Swaps in a minibinder against a pentapeptide repeat protein

The target is a pentapeptide repeat-containing protein from Cyanophyceae.

Target sequence: MSRYIPMPIDELVSRYAQGERIFAGVKITVYDSILDGVDLSGVNLCGSKLEGNWSGVNLSNSWLNGANLQATFINADLTGSSLRGAELAEAEFMGANLQTASLRGAGLGQTLMTDANLSYADLRGAFMEEVGLERADLTRANLEGAIGVEIDYWRNQGCIM

Starting binder sequence: MFDKEVEEHKEKGKKIMERLEKGEITLREFYKQFYEEANKVVLKFAKKYGTSEEARKELNKVIDRMDAISDKLIEEYKEKKKKQ

Structure prediction before any mutation:
Amino acid sequence: MSRYIPMPIDELVSRYAQGERIFAGVKITVYDSILDGVDLSGVNLCGSKLEGNWSGVNLSNSWLNGANLQATFINADLTGSSLRGAELAEAEFMGANLQTASLRGAGLGQTLMTDANLSYADLRGAFMEEVGLERADLTRANLEGAIGVEIDYWRNQGCIM
Amino acid sequence: MFDKEVEEHKEKGKKIMERLEKGEITLREFYKQFYEEANKVVLKFAKKYGTSEEARKELNKVIDRMDAISDKLIEEYKEKKKKQ
């Protein structure tokens, strides 16, 4: 039995356009839709499961605490979002903008973050084993207590720190 | 603001930390459970005060307090491990 309430992506977009912002605990699968430039800023998807292709979506200032984000977010805008305790393992965040986002305690194992903007992000306690950070921007990011990230290695791979 | 909810979350956080101290859960499981409980406070706040930019700024202050609780619990845990 699924612990998530299924919701089609078209329903999310329509209800958001009508002013709704709280969609906690839903499961949304996006395979055939193109979300590039779609505005879901400020949405609350805490505890939700997002599957498939969310590339280019605007999730800036969103609430994604405890969400399962093991999906594709290439070039997504997650500026200022809260991803505290979220599950991102093996997800694709290449080129995503996570500037000022909170990733406290998030699971980032084997997450691909090539060219991602993590400047000023809060990564305290994040689990970052085997994270891909080639050319990522970590300027002023807080990595206190982050686990499994090799600072010297990534600095040598062109990661800005 | 939201002092009761933050205090309730603090007490839940201490119980989750006790499980980490007993070896019943890992550090990763501590963070996951702690912020899953914090999510309940976030949702309650959004339902009561809405999701405007002004409400979001106030919610950020509430979240900052819960982050501080996490920081203090982790600091105390690390100090206890040093004494072993």

Every structure and outcome here is a computed prediction, and none comes from an experiment.

What does R28Q/Y31F/L59I do to the starting binder?

Result: Predicted affinity decreases. On binder helix 2, Q28 still lies against target F127 but lacks the arginine's salt bridge to target E87. F31 keeps target G105 and F127 but, without the hydroxyl, no longer reaches G125. On helix 3, I59 meets target W63 as leucine did, so the helix 2 losses are the likelier cause. The starting binder remains the working design, on which new swaps are made.

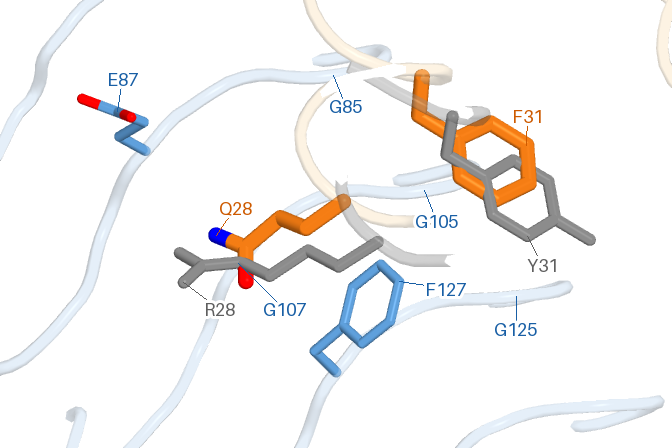
R28Q/Y31F near target G85, E87, G105, G107, G125 and F127, with old side chains gray, new ones orange and target residues blue. Each close-up shows one of several predicted models, with close polar atoms joined by dashes; the text goes by what most predictions agree on, which may be fewer bonds.

How does L43F/L59F/D67A fare?

Result: It is predicted to be very damaging. On helix 3, A67 cannot form the aspartate's salt bridges to target R84 and R104, and F59 leaves target W63 for I22 and N44. On helix 2, F43 only grazes target A24, where leucine rested, and G47. The binder shifts on the target, and both lost charge and added bulk may contribute.

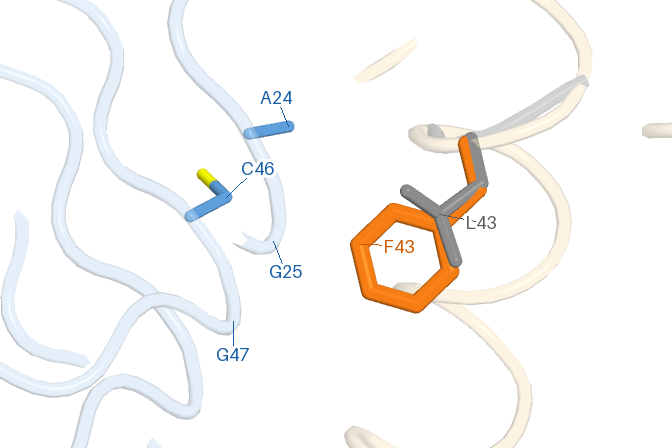
L43F with target A24, G25, C46 and G47, the old binder laid onto the new pose.

What happens with Y31K/N39D/L43K, all on helix 2?

Result: The design is far less likely to bind, by the model. Before the swaps, Y31 covers target G105, G125 and F127, N39 meets target C46 and N65, and L43 meets target A24. Afterward the binder cannot be placed reliably, so the new contacts are unknown. Charges plausibly suit these uncharged patches poorly.

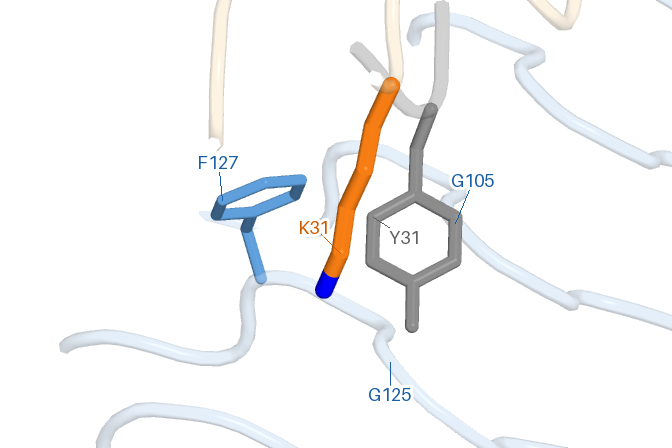
Y31K with target G105, G125 and F127.

What about L59I alone?

Result: The swap is predicted to be tolerated, with no real change, and is not carried forward. Both side chains rest against target W63, as their similar size and greasiness would suggest. This points to R28Q, Y31F or both as the trouble in the first design.

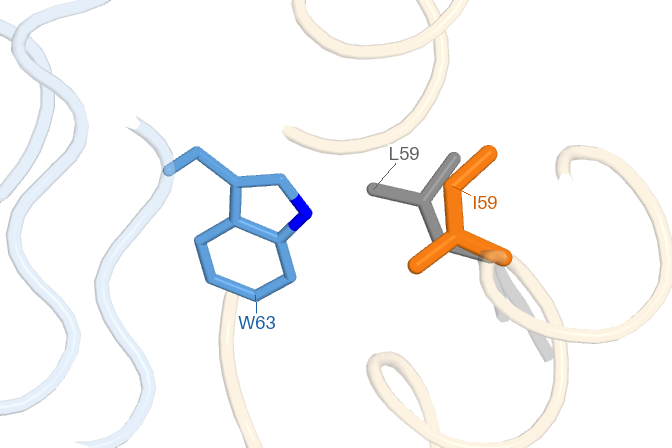
L59I beside target W63.

How does D67E, on helix 3, affect binding?

Result: It is predicted to weaken binding. Glutamate keeps the salt bridges to target R84 and R104 and even avoids the like charge of target D122, so its own contacts do not explain the decline. Elsewhere, binder L27 loses target F127 and binder V42 loses target W63, suggesting that the longer side chain disturbs the wider fit.

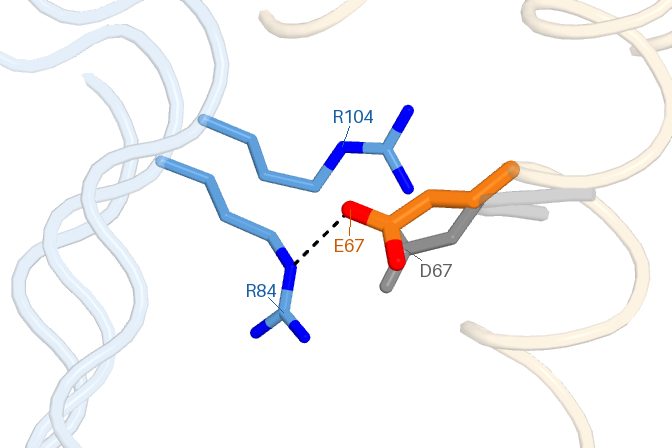
D67E with target R84 and R104.

What comes of R28H/K32R/L59V?

Result: Predicted affinity decreases sharply. H28 touches target F127 and I147 but gives up the salt bridge to target E87. On helix 2, R32 escapes the lysine's closeness to target R3 yet only brushes G85 and G105, while the smaller V59 loses target W63. The binder shifts, and its L27 and Y31 both part from target F127. Poorer coverage of the two target rings may matter, though no swap can be singled out.

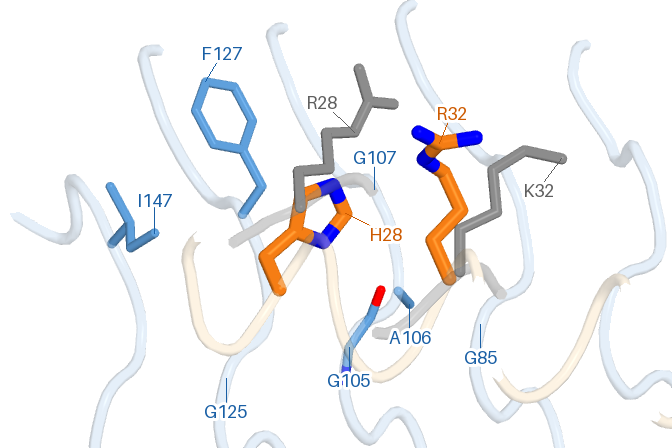
R28H/K32R with target G85, G105, A106, G107, G125, F127 and I147.

What is the effect of Y35D, on helix 2?

Result: The swap is predicted to impair binding severely. Tyrosine lies against target R84 and R104; aspartate still touches R84 and forms a salt bridge with R104. Nearby, binder I63 loses its packing with R84, and binder D67 its packing with R104. These arginines appear to need a broad ring here more than another opposite charge.

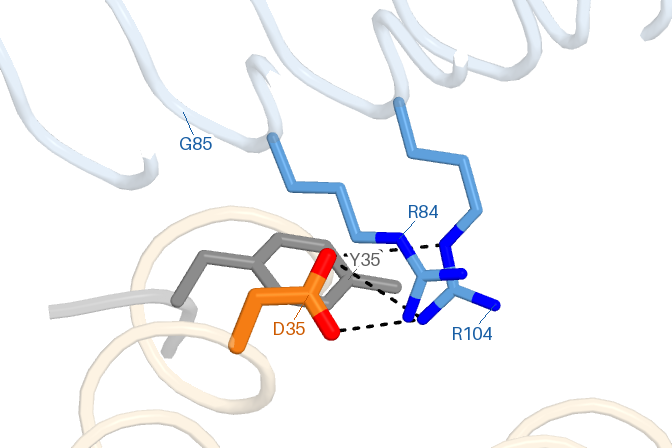
Y35D with target R84, G85 and R104.

How does V42M/I63F/S70A compare?

Result: It is predicted to strengthen binding and becomes the working design. On helix 2, M42 reaches target N44 and C46, where valine met W63. On helix 3, F63 keeps the isoleucine's partners, target W63 and R84, and offers them an aromatic face. Position 70 has no lasting target contact before or after. Binder N39 also gains hydrogen bonds to the side chain and backbone of target N65. The larger side chains may fill the interface better, but the gain belongs to the set.

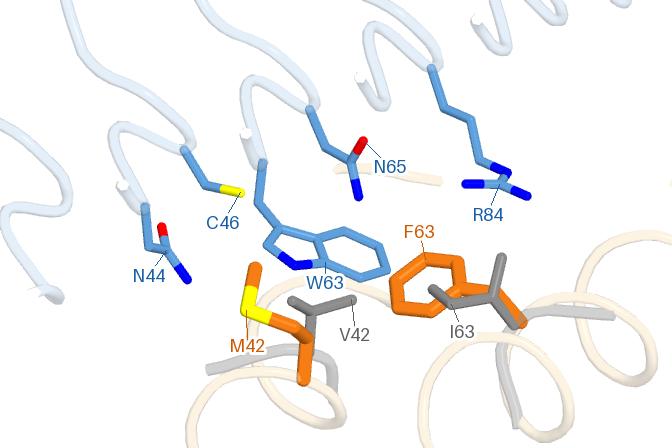
V42M/I63F with target N44, C46, W63, N65 and R84.

What does Y35D/E36Y/F63L do to this new working design?

Result: By the model, it is much less likely to bind. No dependable placement emerges, so there are no new contacts to read. E36, on helix 2, had no stable target partner, but the other swaps remove two rings that lay against target R84. Y35D is the leading suspect, given its earlier effect alone.

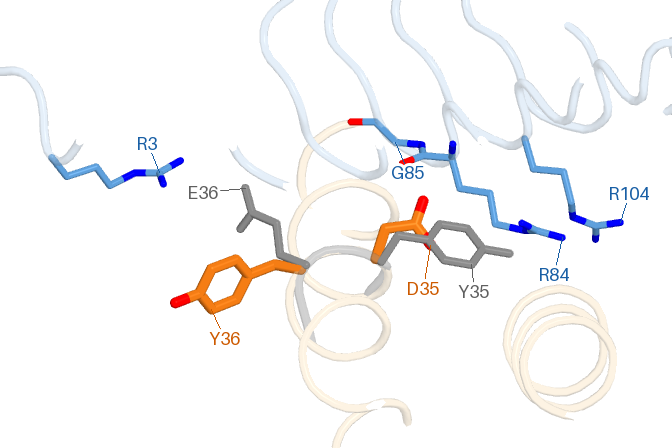
Y35D/E36Y with target R3, R84, G85 and R104, the variant laid onto the earlier design's pose.

What follows from E53P/R56N/F63M, all on helix 3?

Result: Predicted affinity is about unchanged, and the working design stays. Position 53 remains out of steady contact, and M63 keeps target W63 and R84. N56 loses the arginine's hydrogen bonds to the backbone of target N61 and G80 but settles against target W63, as does binder N60. The new packing may offset the loss.

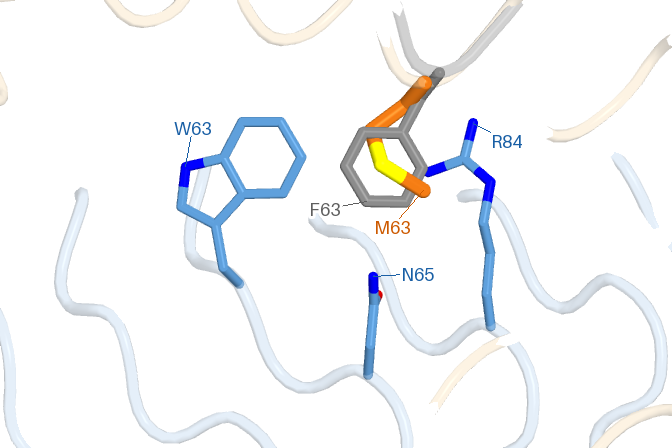
F63M with target W63, N65 and R84.

And E53K by itself?

Result: The charge reversal is predicted to be tolerated, with no clear gain, and is not kept. Neither side chain holds a contact with the target, which probably explains the indifference.

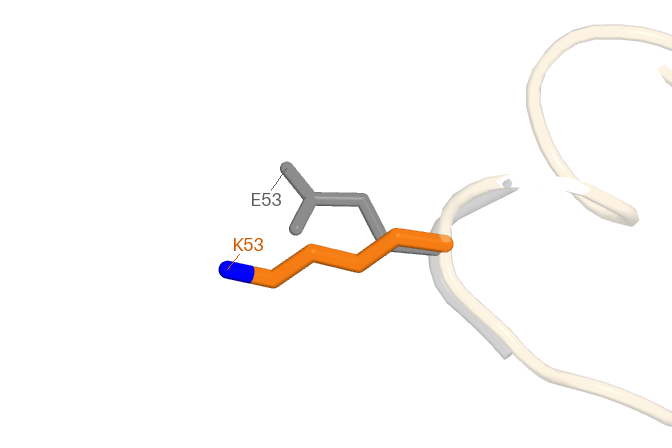
E53K, with no target residue close enough to be drawn.

How does R56S fare?

Result: This swap is predicted to be damaging. Arginine lies along target N61 and hydrogen-bonds to the backbone of N61 and G80, whereas the short serine makes no lasting contact. Binder N60 again picks up target W63, evidently not enough alone. Since N56 did touch the target, keeping some contact at this position may be what counts, though that design carried other swaps.

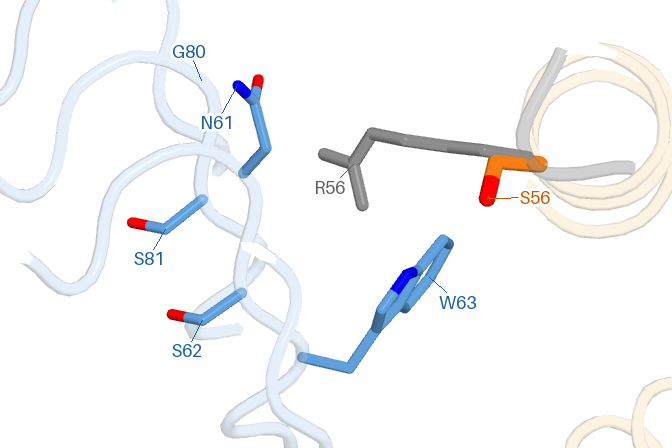
R56S with target N61, S62, W63, G80 and S81.

What happens with A46Q, on helix 2?

Result: Predicted affinity increases, and the swap joins the working design. Alanine only skims target I22, while glutamine rests against it and hydrogen-bonds to target N44. Binder M42 gives up its own contact with N44. A longer side chain with an amide tip seems well matched to this pairing of nonpolar and polar neighbors.

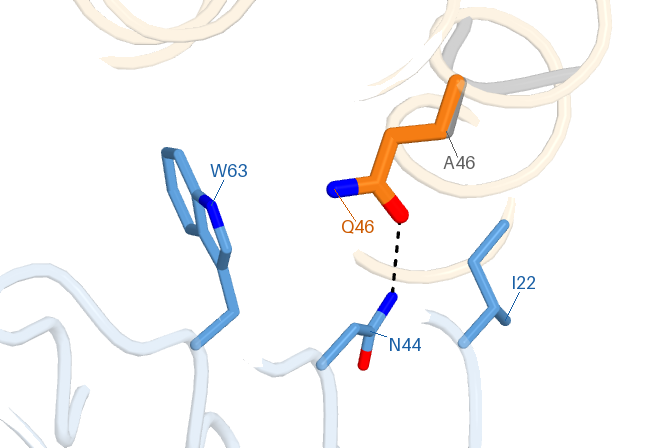
A46Q with target I22, N44 and W63.

What does N39K, on the same helix, do?

Result: It is predicted to weaken binding greatly. Lysine still touches target C46 but loses the asparagine's packing and hydrogen bonds with target N65. A compact amide can both donate and accept hydrogen bonds, and a long, charged donor apparently cannot stand in for it.

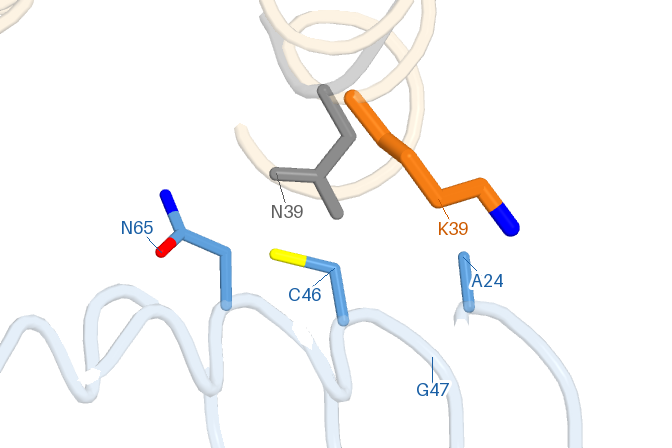
N39K with target A24, C46, G47 and N65.

How does L43F/N60Y/D67E turn out?

Result: The combination is predicted to be very damaging. F43 lies against target A24 and C46, where leucine only grazed I22 and N44. Y60 turns a faint touch on target W63 into full contact and hydrogen-bonds to the backbone of target G80. E67 retains the salt bridges to target R84 and R104, while binder R56 loses target W63. These mostly added contacts do not explain the drop, although D67E was already unfavorable alone.

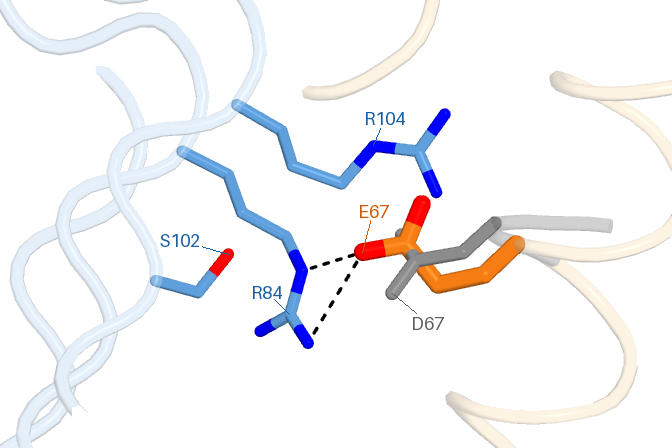
D67E with target R84, S102 and R104.

Which design is best overall?

It is the starting binder with V42M/A46Q/I63F/S70A. Its predicted binding is far better than the start's, and its interface is modelled with confidence.

Final binder sequence: MFDKEVEEHKEKGKKIMERLEKGEITLREFYKQFYEEANKVMLKFQKKYGTSEEARKELNKVFDRMDAIADKLIEEYKEKKKKQ

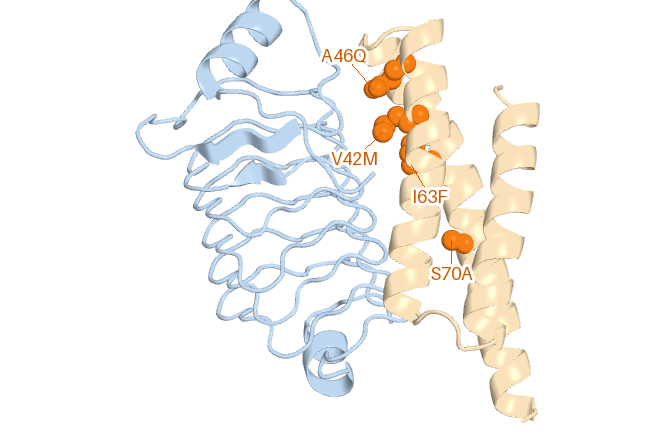
The whole final complex, with the target pale blue, the binder pale orange and side chains that differ from the start as orange spheres.

What does this target want from a binder?

Along binder helix 2, the predictions favor L27, R28 and Y31 around target F127, with the arginine pairing with target E87. They favor a tyrosine ring at 35 against target R84 and R104, and neutral amides at 39 and 46 to hydrogen-bond with target N65 and N44. Around target W63 they favor hydrophobic side chains: leucine or isoleucine at 59, and methionine at 42 with phenylalanine at 63, a pair introduced together with A70. On helix 3 they also favor a side chain at 56 that reaches the target, as arginine does, and aspartate at 67 for target R84 and R104. Binder D71 pairs with target R104 and R124, though, like L27, it was never varied.

The predictions argue against aspartate at 35, lysine at 39, serine at 56 and glutamate at 67. Designs that replace R28, Y31 or L43, or put phenylalanine or valine at 59, also fare poorly, but that evidence comes only from combined swaps.